# Interface preferences of an antibody Fv modelled against a DUF2835 protein

The target was a DUF2835 family protein from Alteromonadaceae, possibly a single domain of it. The binding site spanned several strands, a helix and adjoining loops.

Target sequence: MKTYTFTLNMPYAECQDLYAEQIRFVIVRAHTGEKLQLPKENLKRFLLPNGLVGHFELKVNAQNKIISLQKLHIL

Starting Fv: VH: QVQLVQSGAEVKKPGASVKVSCKASGYTFTDFEMHWVRQAPGQGLEWMGWIDPESGKTNYAQKVQGRVTMTADTSTSTAYMDLRSLRSDDTAVYYCARHIRLKGLDVWGQGTTVTVSS VL: DIVMTQTPLSLSVTPGQPASISCKSSQSFDRPLLILLILWYLQKPGQPPQLLIYENSNRASGVPDRFSGSGSGTDFTLKISRVEAEDVGIYYCMQDSVTPLTFGQGTKVEIK

Here is the predicted structure of the unmutated complex.
């Protein structure tokens, strides 16, 4: 099991790729530097009218199956 | 060990149908998309579509839309590709391949030769 | 559709010499969440394709370090630093960022 964290702060206008039918995956960069390819649906559920904003924790297995993706609550 | 084993070679006449099987082992079948790719003699690789075995959702290449059906049997970990109304230009080797994120089509079946005599 | 264009389509290489294959995409992406990442495959005679390079430059497990990938945007390159007899076959680049998945037309590598 591998754990990654990343931060997004994207205005709603920059999130239109999450709705494009032909786009299957989005790329985010972990705090440790890795590129993480995620099914767009995994991020789409966190999209709000103010955009895609937050700190996230991703857990994957050895075959890159997503075990969990959670928004961390830091306030 | 991840492995994809396909059904044997087929010879068909124009207008017939073919159904190729792809049995997966060594991984959780429902966790990953299964793709189908074909290669006509002396030609390059042509993507035909994919199926998500968990949901049954499919996406087909426009060239074969309306003639192809991709299915998955989760109880036997077997994917199927059914191509109907065969033409001579459907003569090819048909591959199944597992899709894994970032690594693309990382494991391929051995291929199934389909010959459509004109 | 994203068209992947390979050059050259054929190489004849003396053993031990380098080889270089170019792959150009018809589109690039310049957006925060979308980057074109390509893969390279080798299809040896009579075999299915096998993955060589993923994520533009990462070698797949068991691939010798004489294979290297580079590039970004629309321009990508596969290099073989010293071609060996077992490297004979057809090399394909591929993108899977958008549907339909598309391959280059292939580059045949032969030993001279």
């Amino acid at each position: 099991m591998k754990t990654y964290t990343f931060t997004l702060n994207m205005p709603y206008a920059e999130c239109q790729d999450l709705y494009a039918e032909q786009i299957r995956f989005v790329i985010v960069r972990a705090h440790t530097g890795e590129k993480l390819q995620l099914p767009k649906e995994n991020l789409k559920r966190f999209l709000l009218p103010n955009g895609l904003v937050g700190h996230f924790e991703l857990k994957v297995n050895a075959q890159n199956k997503i075990i969990s993706l959670q928004k961390l609550h830091i306030l | 060990q991840v492995q994809l084993v396909q059904s044997g070679a087929e010879v068909k006449k124009p207008g017939a149908s073919v159904k190729v099987s792809c049995k997966a082992s060594g991984y959780t079948f429902t966790d990953f998309e299964m793709h189908w790719v074909r290669q006509a003699p002396g030609q390059g690789l042509e993507w035909m579509g994919w199926i998500d075995p968990e949901s049954g959702k499919t996406n087909y290449a426009q060239k074969v839309q309306g003639r192809v059906t991709m299915t998955a049997d989760t109880s036997t970990s077997t994917a199927y590709m059914d191509l109907r109304s065969l033409r001579s230009d459907d003569t090819a080797v048909y591959y199944c391949a597992r899709h894994i994120r970032l690594k693309g089509l990382d494991v391929w079946g051995q291929g199934t030769t389909v010959t459509v005599s004109s | 559709d994203i068209v992947m264009t390979q050059t050259p389509l054929s190489l004849s290489v003396t053993p031990g010499q380098p080889a270089s294959i170019s792959c150009k995409s018809s589109q690039s992406f310049d957006r925060p969440l979308l980057i074109l990442l390509i893969l390279w495959y080798l299809q040896k005679p009579g075999q299915p394709p096998q993955l060589l390079i993923y994520e533009n430059s990462n070698r797949a497990s068991g691939v010798p370090d004489r294979f290297s990938g580079s590039g970004s945007g629309t321009d990508f390159t596969l290099k073989i630093s010293r071609v060996e007899a077992e490297d004979v076959g057809i090399y394909y680049c591929m993108q899977d960022s958008v549907t339909p998945l598309t391959f280059g037309q292939g580059t045949k590598v032969e030993i001279k």

Heavy- and light-chain residues carry the prefixes H: and L:, and unprefixed residues belong to the target. Numbering is sequential along each chain. Nothing was measured in the laboratory: all structures were predicted, and every outcome was judged computationally.

In the starting model, CDR-L1 lay against the hydrophobic Met10, Leu18, Ile23, Val26 and Ile27, while CDR-H3 covered Phe25, Gln37, Pro39 and Ile66. CDR-L3 followed the loop from Gln22 to Arg24, and Asp17, Arg24 and Lys65 formed salt bridges with the Fv. Each variant was compared with its parent, the best design at that point.

## CDR-L1 at the helix and CDR-H1 at the Gln63 loop

The variant L:R31K + L:L33I underperformed in silico. In the parent, L:Arg31 formed a salt bridge with Asp17, while L:Leu33 rested on Met10, Leu18 and Val26 and paired its backbone with Ile27. The variant could not be placed reliably. A β-branched isoleucine may have fitted this patch poorly, but the two effects could not be separated here.

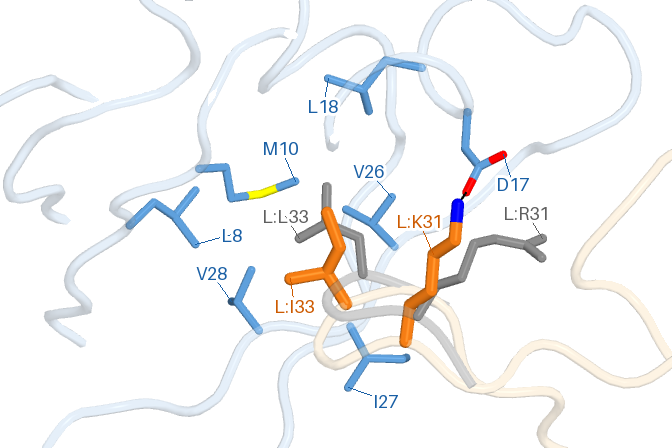
L:R31K + L:L33I near Met10, Asp17, Leu18, Val26 and Ile27, with old side chains in gray, new ones in orange and target residues in blue. Throughout, dashed lines are the polar contacts of just the one model drawn; only those that persist from model to model count as bonds in the text.

H:F32H was predicted to be neutral and was not retained. Histidine lay against Gln63 as phenylalanine had, suggesting that either flat ring could serve there. Elsewhere, L:Glu55 lost contact with Lys35.

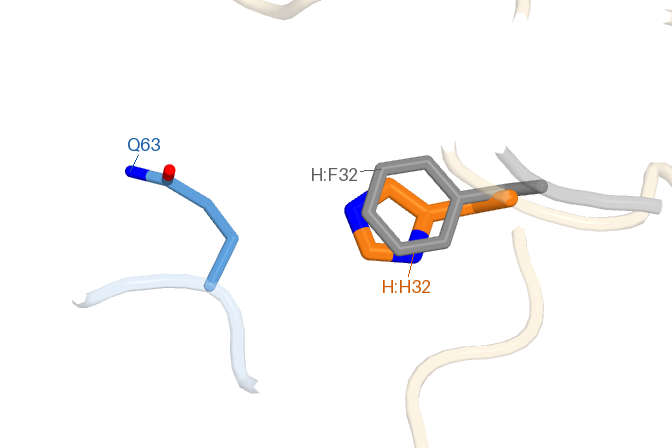
H:F32H beside Gln63.

H:G26D + L:R31S performed about as well as the parent, which was kept. H:Gly26 had only grazed Gln63, and the aspartate found no steady partner. The short serine gave up the Asp17 salt bridge, while L:Leu34 came against Asp17 and L:Ser97 gained a backbone hydrogen bond with Arg24. These gains may have offset the missing bridge and several losses elsewhere.

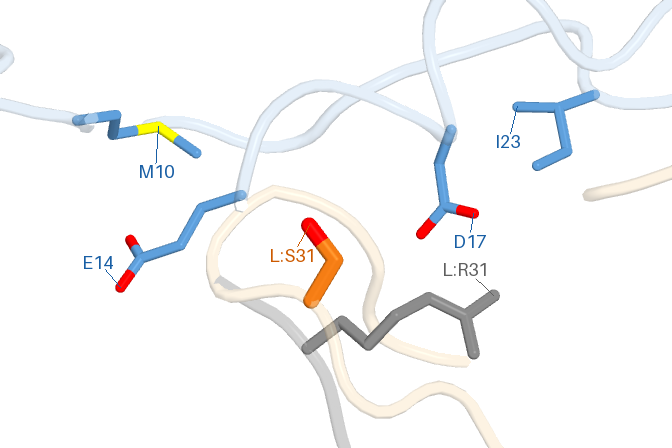
L:R31S near Met10, Glu14, Asp17 and Ile23.

L:R31Q + L:E55R gave a poorer predicted binder, with no dependable model of the complex. Glutamine removed the charge that had paired with Asp17, and arginine put a positive charge where L:Glu55 had touched Lys35. Repulsion from that lysine was plausible, although neither mutation was tested alone.

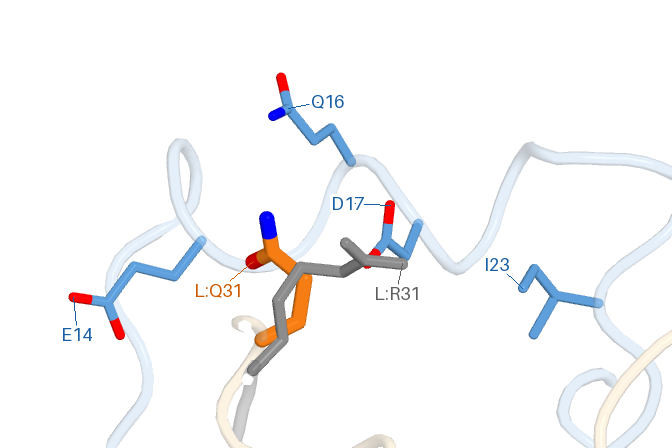
L:R31Q near Glu14, Gln16, Asp17 and Ile23.

## Around Ile23 and Phe25

L:V98A left the prediction essentially unchanged and was not adopted. Valine had touched Gln22 and Ile23, whereas alanine reached only Gln22. Among other shifts, L:Phe29 took up contact with Ile23 and the L:Ser97 backbone bonded to Arg24, perhaps compensating for the smaller side chain.

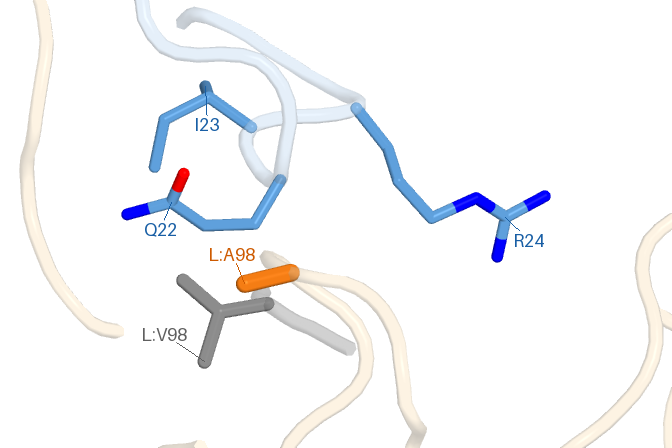
L:V98A beside Gln22, Ile23 and Arg24.

L:R31I was predicted to be deleterious. It removed the arginine that paired with Asp17, and the resulting model was too uncertain to interpret. Since serine had been tolerated in a double mutant, the lost charge seemed an incomplete explanation; a branched, nonpolar side chain may also have suited the acidic helix poorly.

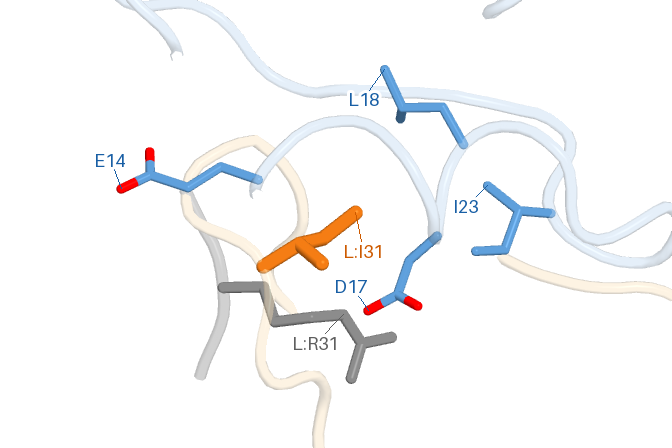
L:R31I near Glu14, Asp17, Leu18 and Ile23.

H:H99K was expected to hurt binding. The parent's histidine lay against Phe25, while the variant had no well-defined binding mode. Lysine lacks a ring to lay on Phe25 and would bring positive charge near Arg24, either of which could have contributed.

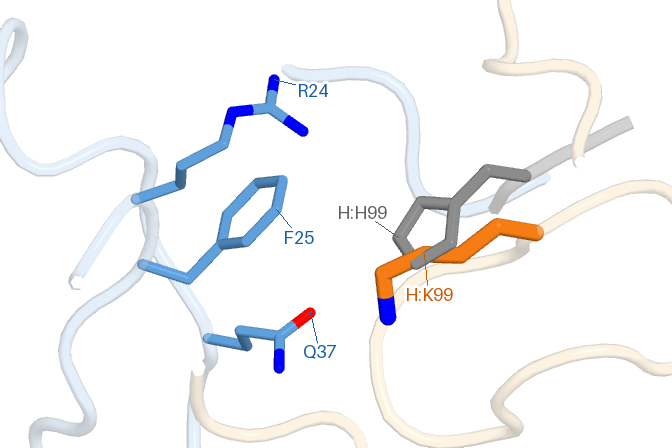
H:H99K near Arg24, Phe25 and Gln37.

## Charged partners of CDR-L1

L:I35E outperformed the parent in silico by a wide margin and was carried forward. Isoleucine had contacted only Ile27. Glutamate kept that contact, lay along Lys35 and formed salt bridges with Arg29 and Lys35, so the gain probably came from giving this basic patch an acidic partner. Elsewhere, H:Glu33 and H:His99 engaged Arg24 more closely.

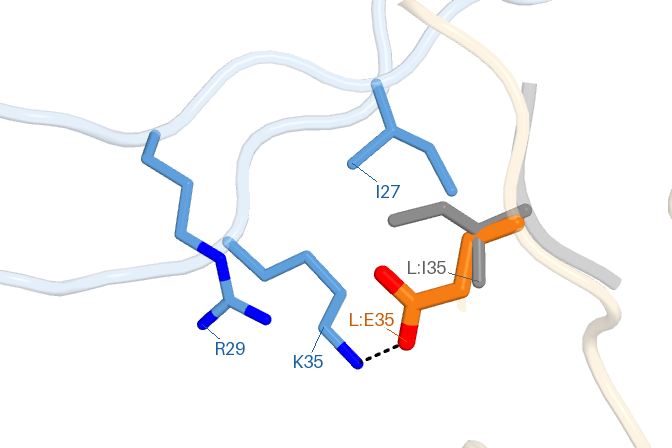
L:I35E with Ile27, Arg29 and Lys35.

On this new parent, L:R31K was predicted to destabilize the complex. Lysine preserved the salt bridge to Asp17 but not arginine's close packing against it. Positive charge alone was thus apparently insufficient, and the flat guanidinium group may have fitted the helix surface better.

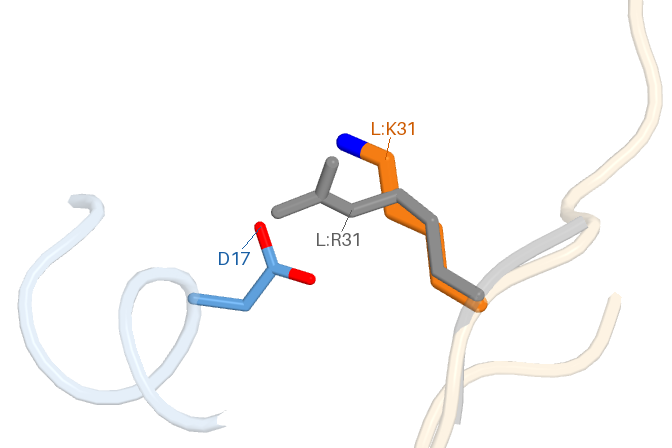
L:R31K beside Asp17.

## The strand face and its margins

H:R101L + H:L102G produced a better predicted binder, which became the parent. H:Arg101 had lain across Phe25, Gln37 and Ile66 and hydrogen-bonded to the backbones of Gln37 and Asn64. Leucine covered the same surface plus Pro39, bonding to Asn64 through its own backbone. H:Gly102 lost the former leucine's contacts with Lys35 and Gln37 but kept the backbone hydrogen bond to Gln37.

The largely nonpolar patch may have preferred leucine to a charged side chain, and glycine may have let the loop settle, but neither effect was isolated. Nearby, H:Arg98 and H:Ile100 engaged Gln63, while H:His99 lost its bond to Arg24.

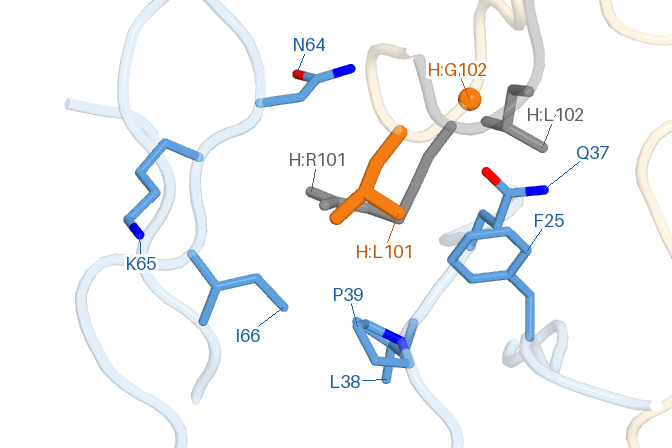
H:R101L + H:L102G with Phe25, Gln37, Pro39, Asn64 and Ile66.

H:Y27G + L:R31Y was neutral in silico, so the parent stood. Both residues at H:27 merely brushed Gln63. L:Tyr31 traded the Asp17 salt bridge for packing against Glu14 and Asp17, suggesting that a flat, polar side chain could stand in for arginine. H:Thr28 and H:Asp31 gained contacts around Gln63, and L:Glu35 lost its bridge to Arg29.

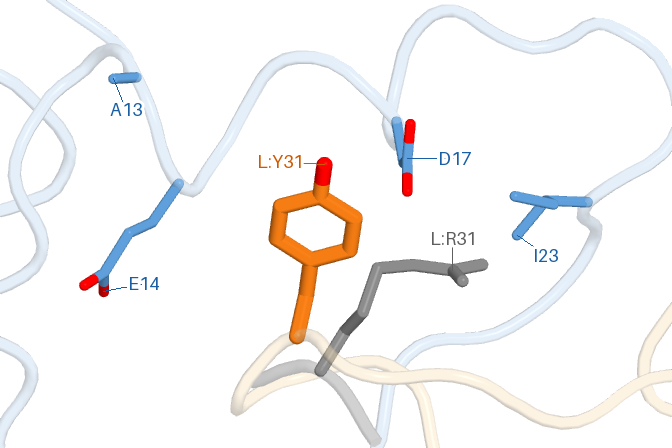
L:R31Y near Ala13, Glu14, Asp17 and Ile23.

With L:L37V, the Fv became a poorer predicted binder. Leucine had rested on Ile27, whereas valine scarcely reached Ile27 or Gln37. Both are hydrophobic, so the likely problem was insufficient length to reach the strand.

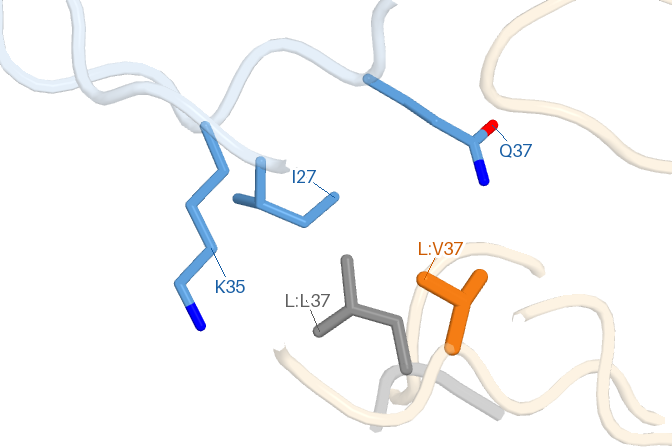
L:L37V near Ile27, Lys35 and Gln37.

H:L101E was predicted to be strongly deleterious. Glutamate still touched Phe25 and Pro39 and kept the backbone bond to Asn64, but lost Gln37 and Ile66. The H:Arg98 bond to Gln63 and the L:Glu35 bridge to Arg29 also disappeared. Removing water from a carboxylate on this nonpolar patch was probably costly, whereas the longer arginine had been able to reach backbone partners.

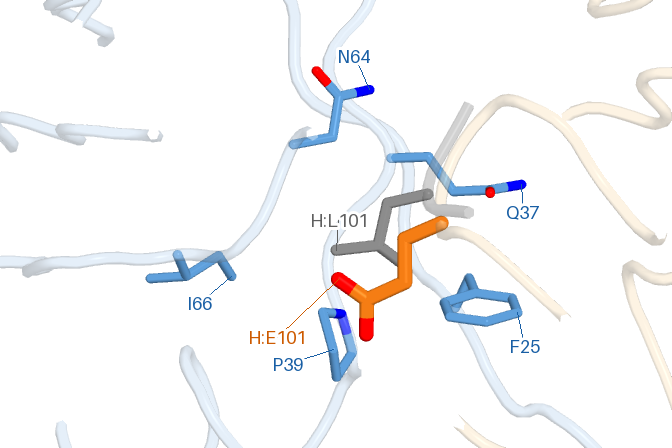
H:L101E with Phe25, Gln37, Pro39, Asn64 and Ile66.

## The segment from Gln22 to Val26

H:E33L underperformed the parent in silico. Glutamate had formed a salt bridge with Arg24; leucine instead packed against Arg24 and Phe25, and L:Thr99 lost contact with Arg24. The added nonpolar contact apparently could not replace the charge pair.

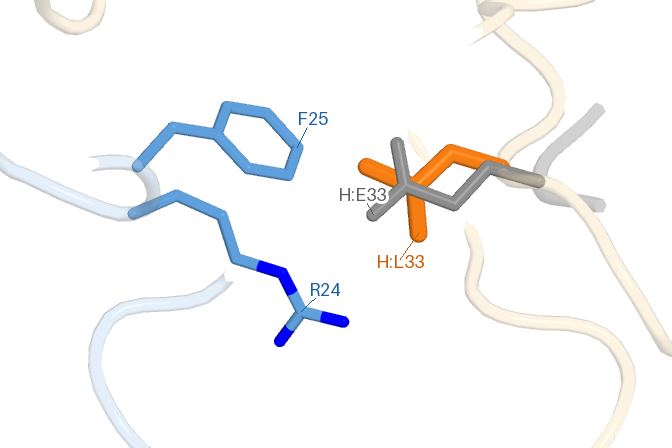
H:E33L beside Arg24 and Phe25.

L:V98A, tested on the current parent, again made no appreciable predicted difference and was set aside. Alanine only skimmed Gln22, Ile23 and Arg24. As before, L:Phe29 met Ile23 and the L:Ser97 backbone bonded to Arg24, suggesting that neighbours could cover for the valine.

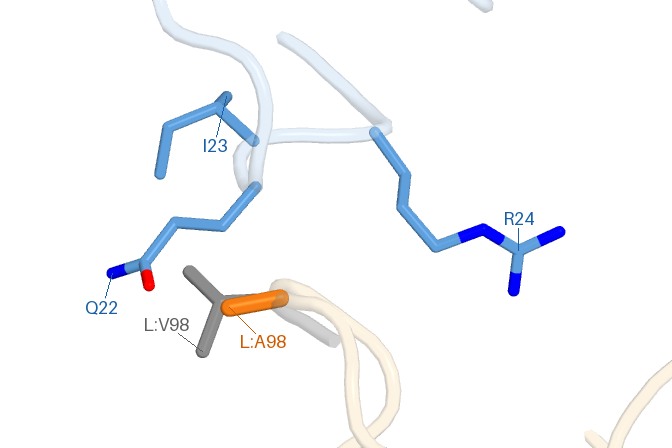
L:V98A near Gln22, Ile23 and Arg24.

L:S97L was predicted to stabilize the complex and was incorporated into the parent. Serine had made only glancing contacts from Gln22 to Phe25. Leucine packed against Phe25 and formed a backbone hydrogen bond with Arg24. That bond had also appeared in neutral variants, making the hydrophobic contact the likelier source of the gain. Contacts at Gln37 changed too, as L:Leu37 and L:Glu55 engaged it and H:Gly102 lost its bond.

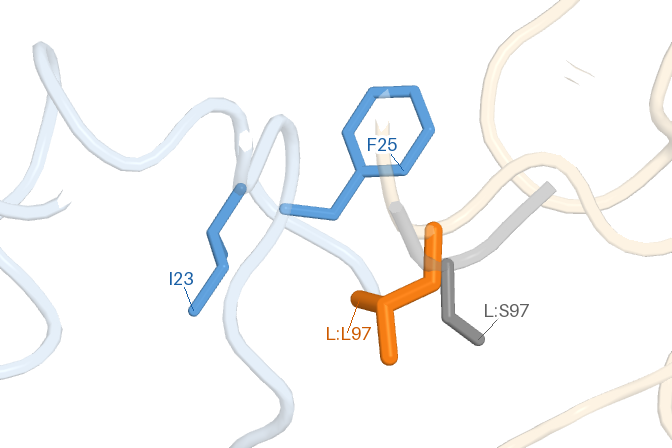
L:S97L with Ile23 and Phe25.

L:L34F was expected neither to help nor to hurt, and was not kept. Phenylalanine retained leucine's contacts with Asp17 and Ile23 and added Val26. H:Gly102 regained its bond to Gln37, but H:His99 released Arg24 and L:Leu37 left Gln37, so gains and losses may have cancelled.

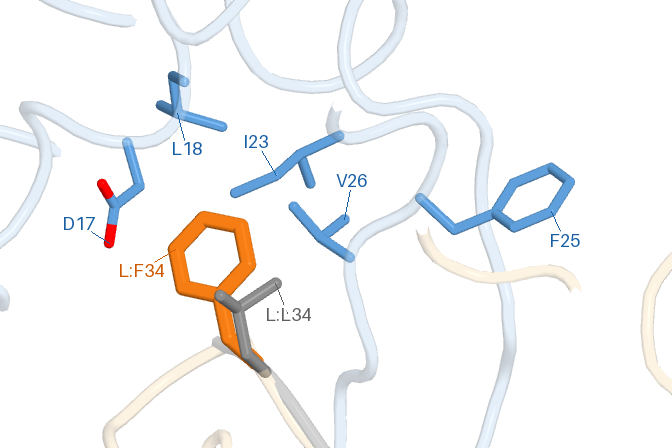
L:L34F near Asp17, Leu18, Ile23, Phe25 and Val26.

## The interface as a whole

The best design carried H:R101L + H:L102G + L:I35E + L:S97L. It was a far better predicted binder than the starting Fv, and its interface was modelled with confidence.

Final Fv: VH: QVQLVQSGAEVKKPGASVKVSCKASGYTFTDFEMHWVRQAPGQGLEWMGWIDPESGKTNYAQKVQGRVTMTADTSTSTAYMDLRSLRSDDTAVYYCARHILGKGLDVWGQGTTVTVSS VL: DIVMTQTPLSLSVTPGQPASISCKSSQSFDRPLLELLILWYLQKPGQPPQLLIYENSNRASGVPDRFSGSGSGTDFTLKISRVEAEDVGIYYCMQDLVTPLTFGQGTKVEIK

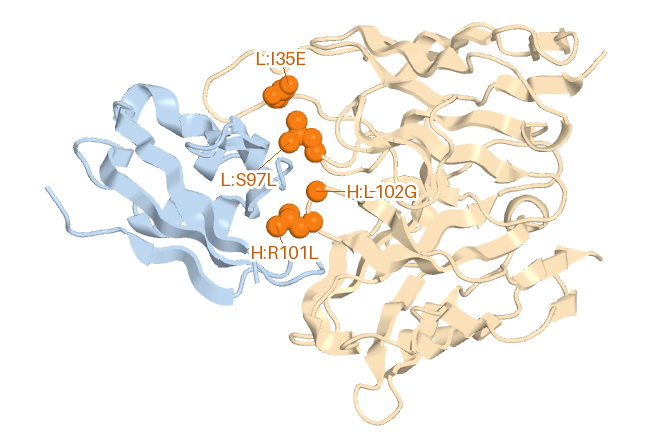
The final complex, with the target in pale blue, the Fv in pale orange and side chains that differ from the start as orange spheres.

The predictions favored a nonpolar centre flanked by matched charges. Phe25 was best covered by H:His99, L:Leu97 and H:Leu101, the last introduced together with H:Gly102 and also reaching Pro39 and Ile66. At Ile27, leucine was preferred to valine at L:37. Glutamate was favored at L:35, opposite Lys35 and near Arg29, and at H:33, opposite Arg24. L:Leu33 remained on Met10, Leu18 and Val26, and backbone pairing with Gln22, Arg24 and Ile27 tied the light chain to the target.

Beside Asp17, nothing tested surpassed arginine at L:31. Serine and tyrosine were tolerated in double mutants, whereas lysine and isoleucine were disfavored. H:32, L:34 and L:98 accepted the conservative changes tried. The predictions also argued against lysine at H:99, leucine at H:33, the pairs L:R31K + L:L33I and L:R31Q + L:E55R, and, most strongly, an acidic side chain at H:101.